The surface this antibody Fv covers on its target, a DUF4242 domain-containing protein from Rhodohalobacter sp. SW132, combines helices rich in charged side chains with loops that present a hydrophobic patch and an aspartate. All structures and outcomes here are computed, so each change in binding is a prediction rather than a measurement.

Target sequence: MPIYLPLKQYSNKKVPQNPKIYVMPKFVIERDLPGIHALNERDKKAAALNSYRAAKEIGPEIHWIHSYISKDKSHCVYVADNIDLVRKHADHADAPITNIFEIDYVLEITSSEGA

Starting Fv: VH: QVQLTESGPGLVAPSQSLSITCTVSGFSLLAYNVHWVRQPPGKGLEWLVVIYILGQTTYNSALKSRLSISKDNSKSQVFLKMNSLQTDDTAMYYCARMSFPIYWGQGTTLTVSS VL: DIELTQSPATLSVTPGDSVSLSCRASQSVEDYLHWYQQKSHESPRLLIKYASTRESGIPSRFSGSGSGTDFTLSINSVETEDFGMYFCQQSIQLPRTFGGGTKLEIK

Predicted starting complex, target first:
Amino acid sequence: MPIYLPLKQYSNKKVPQNPKIYVMPKFVIERDLPGIHALNERDKKAAALNSYRAAKEIGPEIHWIHSYISKDKSHCVYVADNIDLVRKHADHADAPITNIFEIDYVLEITSSEGA
Amino acid sequence: QVQLTESGPGLVAPSQSLSITCTVSGFSLLAYNVHWVRQPPGKGLEWLVVIYILGQTTYNSALKSRLSISKDNSKSQVFLKMNSLQTDDTAMYYCARMSFPIYWGQGTTLTVSS
Amino acid sequence: DIELTQSPATLSVTPGDSVSLSCRASQSVEDYLHWYQQKSHESPRLLIKYASTRESGIPSRFSGSGSGTDFTLSINSVETEDFGMYFCQQSIQLPRTFGGGTKLEIK
């Protein structure tokens, strides 16, 4: 288990704070899209291009990562500076939002390996 | 290049039905929604309906009882039908793709007159 | 439904004048407010998206400001090609709604 130690100031010097690594927040948009699982490959490509283009129109502070497609839903994953940019991406793409939420962390097998 | 083109009957008698077709090119109807918007002469724009990529629809509630929308993805066509026409349905009718960048058709005029 | 109220209904100006057009929403639309120009017998043309972002190819004399319920389109030094109708439109919810328009006409 890793042990966190607080930043310590060094005596007799201007001590720069240890800069924190900025990690872009991650978000999911859930969309109710009955029948989405049945898109053919041409139309999957077109939908992906629309999502990519919408992100490029906004700028470098948002990235569409990928989308998970189930029978009647999509879960679209973004990294962005804030949730408003993610809502604007949906509006740029003319796409509905059923739910939107921030992801605090990802639990995965490598999380069990950390000590 | 993206293009939307509306076609309709031009002149229709009151109480009859309207059918307007939007033909699209340069994009797939299974990747982009299509909206319909109308504009009475000398007046503002009124949003009518959207058809989503998978065929779900949301109608302007004021007109819902008289509107229906459908599409034929293989023909790249969207169809707007309006029943029980009255003279105040006289307007320019546009179809539009409203993901950015936005594309409008050139519009088609409907006149409802005896 | 969100009502958008534009004022004035008509602006009569001389080329070179600077003008401001108002759009007020009946409830907050945040910055999901867009401005269109429409010339006679033409389709609407997007000028400004999200209250203040100019669409690609729009001259810098057009600018937008505001948020929430109160929005302004400004045209600095009106040119002869700018005469026509101007509409605001909200995209925060369905139905999408448009303002009644402001006519910009030559004095």

Numbering is sequential along each chain. Binder residues carry the label VH or VL, and unlabelled residues belong to the target. Each mutant is compared with its parent, the best design so far.

VH Tyr32→Asn, VH Leu54→Phe and VL Tyr32→Asp together rank far worse than the starting Fv. In the parent, VH Tyr32 contacts Asn50 and Arg53, VH Leu54 sits against Leu33, Ile36 and Leu39, and VL Tyr32 rests on Lys88 and Asp91. The mutant cannot be placed reliably, so blaming the lost aromatic rings is only an inference.

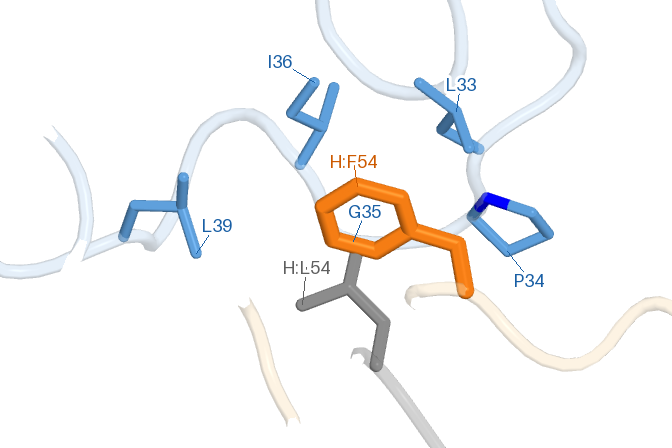
VH Leu54→Phe beside Leu33, Ile36 and Leu39, with the old side chain gray, the new one orange and target residues blue. The close-ups each come from a single predicted structure, whose polar contacts are dashed; the discussion ignores those that don't recur across predictions.

With VH Phe100→Met, VL Asp31→Glu and VL Tyr32→Pro, predicted affinity falls. The original residues pack on His92, form a salt bridge with Lys88, and cover Lys88 and Asp91, respectively. The new contacts are uncertain, but proline restricts the backbone and may distort CDR-L1.

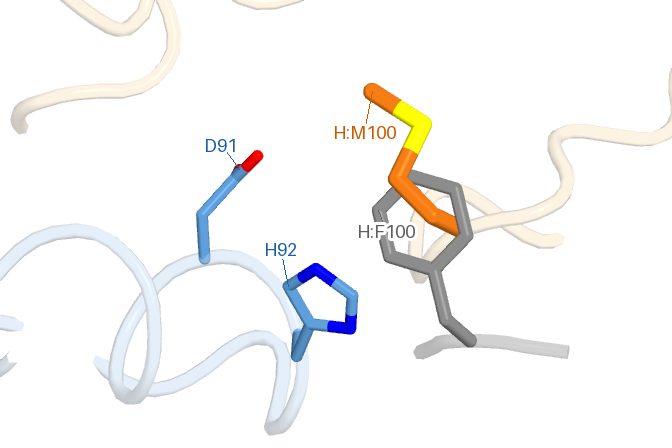
VH Phe100→Met near the target's Asp91 and His92.

The pair VL Tyr32→Asp and VL Ser91→His underperforms in silico. Both parent residues touch Asp91, the serine through a hydrogen bond. No dependable pose emerges, though a new carboxylate beside Asp91 would plausibly be repelled.

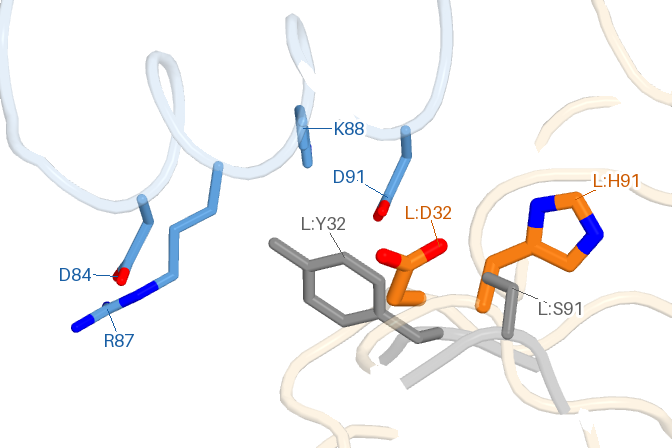
VL Tyr32→Asp and VL Ser91→His with Asp84, Arg87, Lys88 and Asp91.

Combining VH Tyr32→Met, VH Leu54→Thr and VL Tyr50→His leaves the ranking about level, and the parent stays. Methionine still packs on Asn50 but loses the hydrogen bond to Arg53. Threonine gives up Leu39 and bonds to the backbone of Pro34. Histidine keeps the tyrosine's hydrogen bond to Asp91 while losing Lys88 and His92. Gains and losses may cancel.

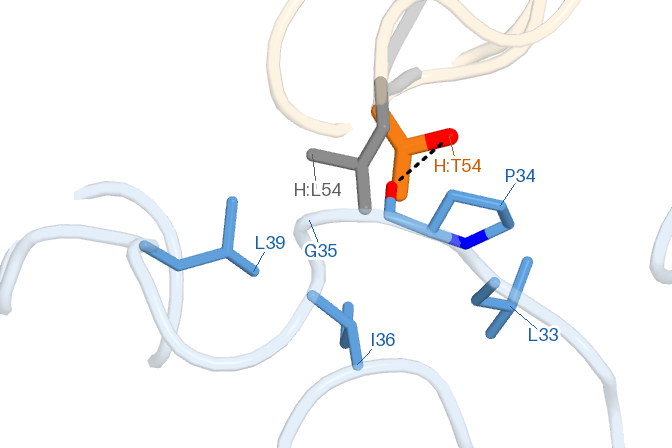
VH Leu54→Thr alongside Leu33, Pro34, Ile36 and Leu39.

A mutant carrying VH Ala31→Gln, VH His35→Tyr and VL Lys49→Asn ranks worse. It alters a small residue against Ala46, a hydrogen-bond partner of Asp94 and a framework lysine paired with Glu57. Crowding or the lost salt bridge could be responsible, but the model is too uncertain to say.

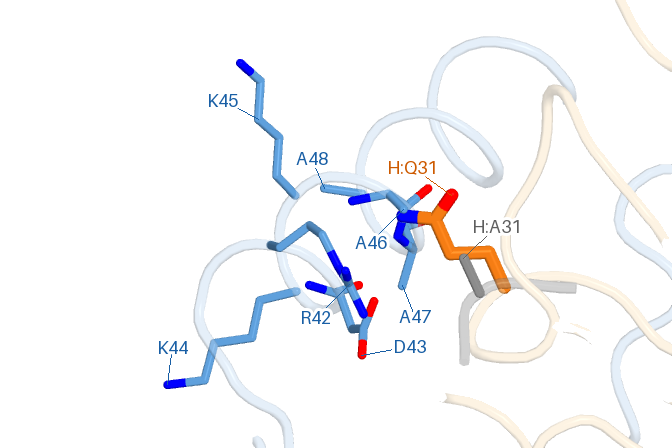
VH Ala31→Gln, laid onto the parent's pose, near Asp43 and Ala46.

On introducing VH Ala31→Glu, VH Tyr32→Trp and VL Tyr32→Asp, predicted affinity falls sharply. There is no trustworthy complex to inspect. Judging from the parent, the new acids would lie near Asp43 and Asp91, inviting repulsion, while tryptophan would add bulk beside Asn50.

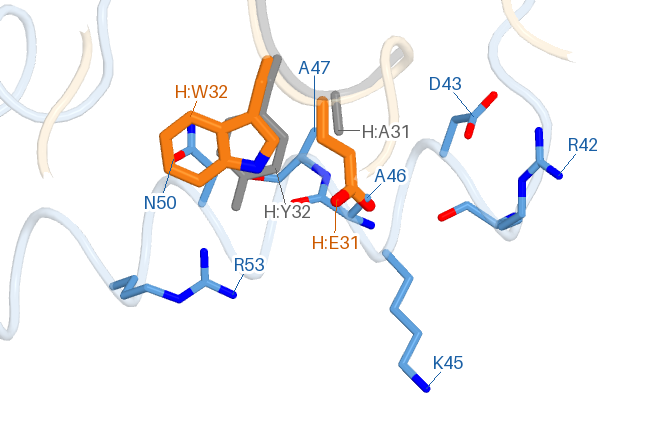
VH Ala31→Glu and VH Tyr32→Trp, overlaid on the parent's pose, with Asp43, Ala46, Asn50 and Arg53.

VL Tyr32→Arg with VL Tyr50→Lys underperforms by a wide margin in silico. Both tyrosines lie against Lys88, and VL Tyr50 also hydrogen-bonds to Asp91 and the backbone of His92. The mutant's pose is unresolved, but flexible cations are probably poor substitutes for rings packed around a lysine.

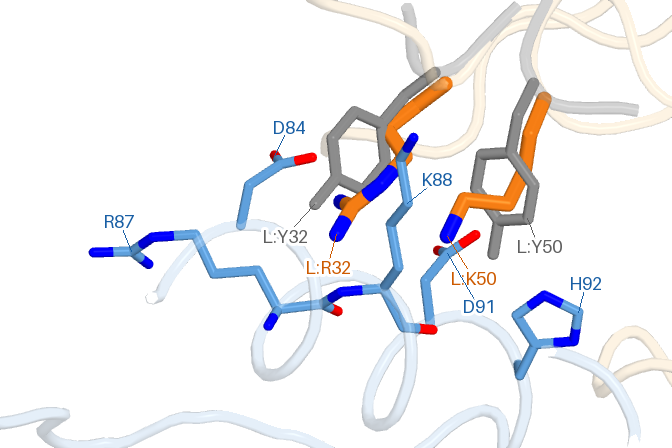
VL Tyr32→Arg and VL Tyr50→Lys, superposed on the parent's pose, near Lys88, Asp91 and His92.

Together, VH Tyr32→Ile, VH Asn33→Phe and VL Tyr50→Leu rank far worse. The parent's VH Asn33 hydrogen-bonds to both the backbone and side chain of Asp94. Phenylalanine cannot do this, nor can leucine replace the tyrosine's bonds to Asp91 and His92. Without a credible pose, these remain possible causes.

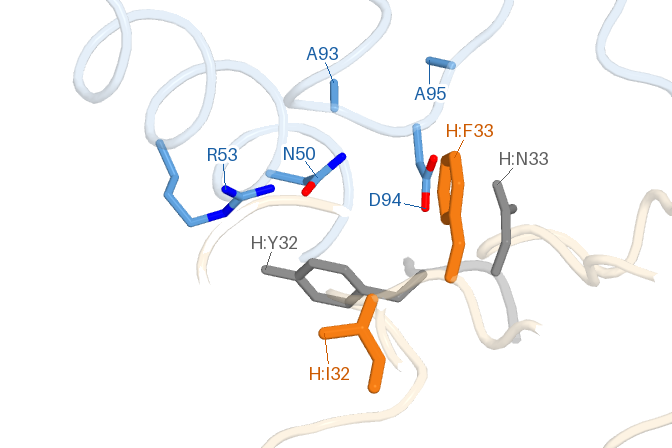
VH Asn33→Phe and VH Tyr32→Ile with Asn50, Arg53 and Asp94.

When VH Ser28→Ala accompanies VH Asn33→Phe, predicted affinity falls steeply. The side chains that bond to Asp43 and Asp94 are gone, and placement is again unreliable. Two large losses sharing VH Asn33→Phe suggest that Asp94 needs its polar partner, although that mutation is never tested alone.

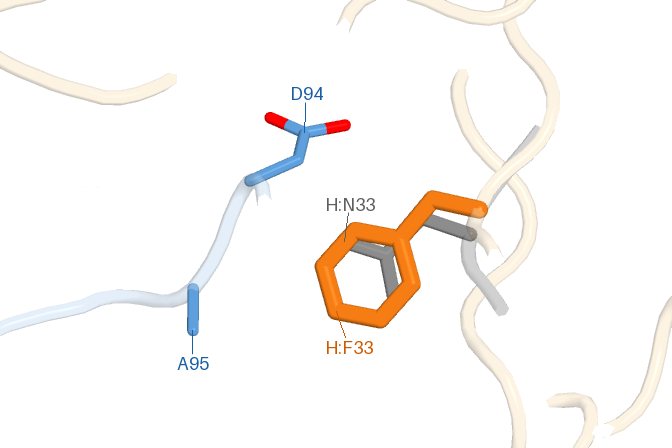
VH Asn33→Phe next to Asp94 and Ala95.

VH Gln56→Arg with VL Ser91→Arg outperforms the parent in silico, and both mutations are carried forward. Where the serine offers a hydrogen bond, VL Arg91 forms a salt bridge with Asp91, packs against it and bonds to its backbone. VH Gln56 only grazes the target, and its replacement makes no lasting contact, so the VL mutation is the likelier contributor.

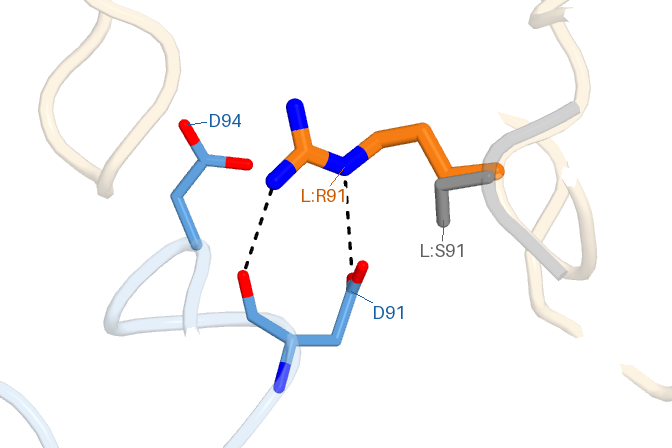
VL Ser91→Arg with the target's Asp91 and Asp94.

With VH Leu30→Thr, VH Tyr32→Phe and VH Phe100→Tyr, predicted affinity rises, giving a new parent. Threonine adds a hydrogen bond to the packing on Asp43. VH Tyr100 retains the packing and backbone hydrogen bond with His92 and now also bonds to Glu57. VH Phe32 stays on Asn50 but no longer bonds to Arg53. Supplying hydroxyl donors to the target's carboxylates may account for the gain.

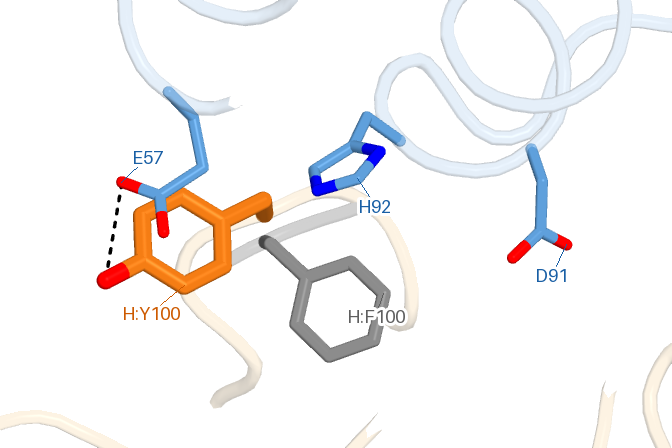
VH Phe100→Tyr near Glu57, Asp91 and His92.

The set VH Ile53→Met, VH Met98→Gln and VL Tyr50→Phe ranks better and is kept. VH Met53 reaches the hydrophobic Leu39, whereas isoleucine has no stable contact, and VH position 98 remains peripheral. VL Phe50 preserves packing on Lys88, Asp91 and His92 without the tyrosine's hydrogen bonds, suggesting that the ring matters more than its hydroxyl. Other contacts with Asp91 also lapse, including a salt bridge from VL Arg96, so the gain is only partly explained.

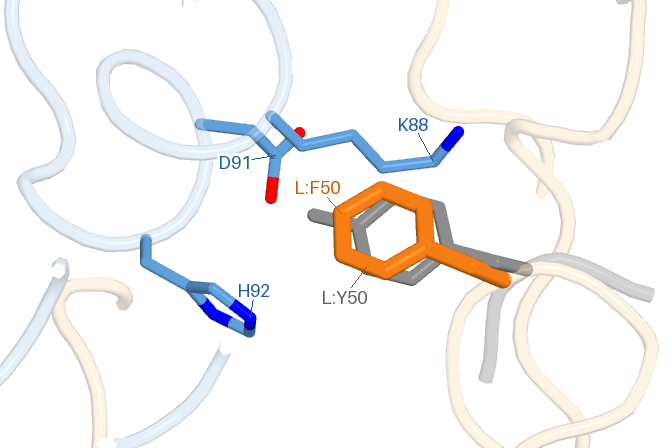
VL Tyr50→Phe beside Lys88, Asp91 and His92.

Adding VH Ser28→Pro, VH Pro101→Asp and VL Phe50→Ser gives a mutant that greatly underperforms in silico. VH Ser28, by now bonded to Arg42, gives way to a proline resting on Ala46. VH Asp101 finds no steady partner, and VL Ser50 merely brushes Lys88 and His92. The VH Met53 contact with Leu39 and the VH Tyr100 bond to Glu57 also disappear. Losing the ring is a likely cause, though the changes span both chains.

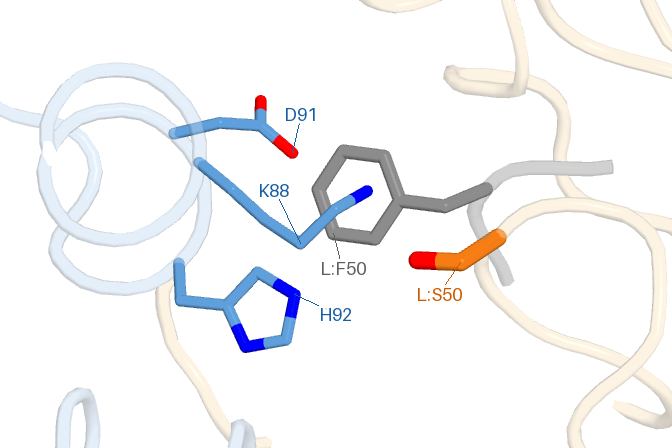
VL Phe50→Ser with Lys88, Asp91 and His92.

After VH Ser99→His and VL Tyr32→Gln, predicted affinity falls a long way. Histidine extends the serine's packing on Ala93 to Asp94. Glutamine only skims Arg87 and Asp91, whereas this parent's tyrosine packs on Lys88 and hydrogen-bonds to its backbone and to Asp84. That loss may dominate, but the bulkier histidine could contribute.

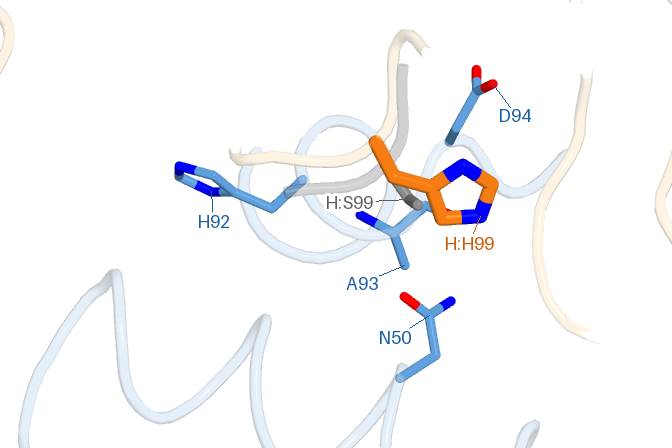
VH Ser99→His near Asn50, His92, Ala93 and Asp94.

The combination VH Ile102→Leu, VL Glu55→Val and VL Ile92→Lys ranks better and becomes the parent. None of the new side chains holds a contact with the target. However, valine removes a negative charge close to Glu57, plausibly easing repulsion, and VL Lys49 switches from packing on His92 to hydrogen-bonding with it.

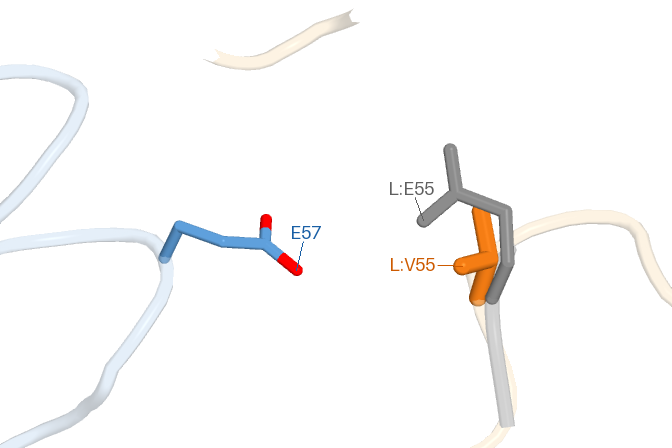
VL Glu55→Val and the target's Glu57.

VH Tyr100→Gly, joined by the reversions VL Phe50→Tyr and VL Arg91→Ser, ranks far worse. No convincing pose is found. Glycine removes the ring that meets Glu57 and His92, and serine cannot form the salt bridge to Asp91. These seem likelier causes than VL Tyr50, which earlier parents accommodate.

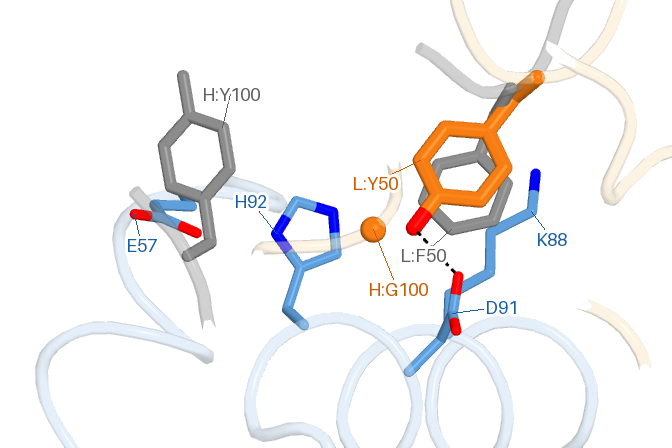
VL Phe50→Tyr and VH Tyr100→Gly with Glu57, Lys88, Asp91 and His92.

The best design overall is the parent of that last mutant, and it ranks far better than the start, with a confidently modelled interface. Its VH carries Leu30→Thr, Tyr32→Phe, Ile53→Met, Gln56→Arg, Met98→Gln, Phe100→Tyr and Ile102→Leu. Its VL carries Tyr50→Phe, Glu55→Val, Ser91→Arg and Ile92→Lys.

Final Fv: VH: QVQLTESGPGLVAPSQSLSITCTVSGFSLTAFNVHWVRQPPGKGLEWLVVIYMLGRTTYNSALKSRLSISKDNSKSQVFLKMNSLQTDDTAMYYCARQSYPLYWGQGTTLTVSS VL: DIELTQSPATLSVTPGDSVSLSCRASQSVEDYLHWYQQKSHESPRLLIKFASTRVSGIPSRFSGSGSGTDFTLSINSVETEDFGMYFCQQRKQLPRTFGGGTKLEIK

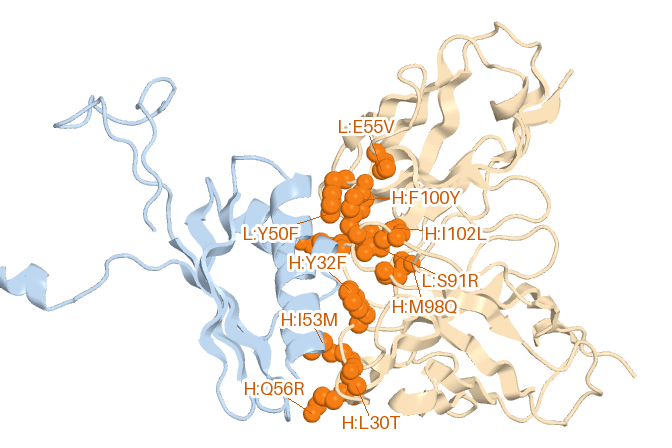
The final complex, with the target pale blue, the binder pale orange and side chains that differ from the start as orange spheres.

Because mutations come in groups, preferences at single positions are inferred. The predictions favor aromatic rings around Lys88, Asp91 and His92, supplied by VL Tyr32, VL Phe50 and VH Tyr100. They also favor cations or hydrogen-bond donors facing the target's acids: VL Arg91 and VL Arg96 at Asp91, VH Asn33 and VH His35 at Asp94, VL Lys49 and VH Tyr100 at Glu57, and VH Thr30 at Asp43. Nonpolar VH Met53 and VH Leu54 suit the patch from Leu33 to Leu39, while VH Phe32 covers Asn50 without needing a hydroxyl. The changes to avoid are stripping the rings from the surface around Lys88 and His92, replacing the polar partners of Asp94 with bulky aromatics, and placing acids near Asp43, Glu57 or Asp91.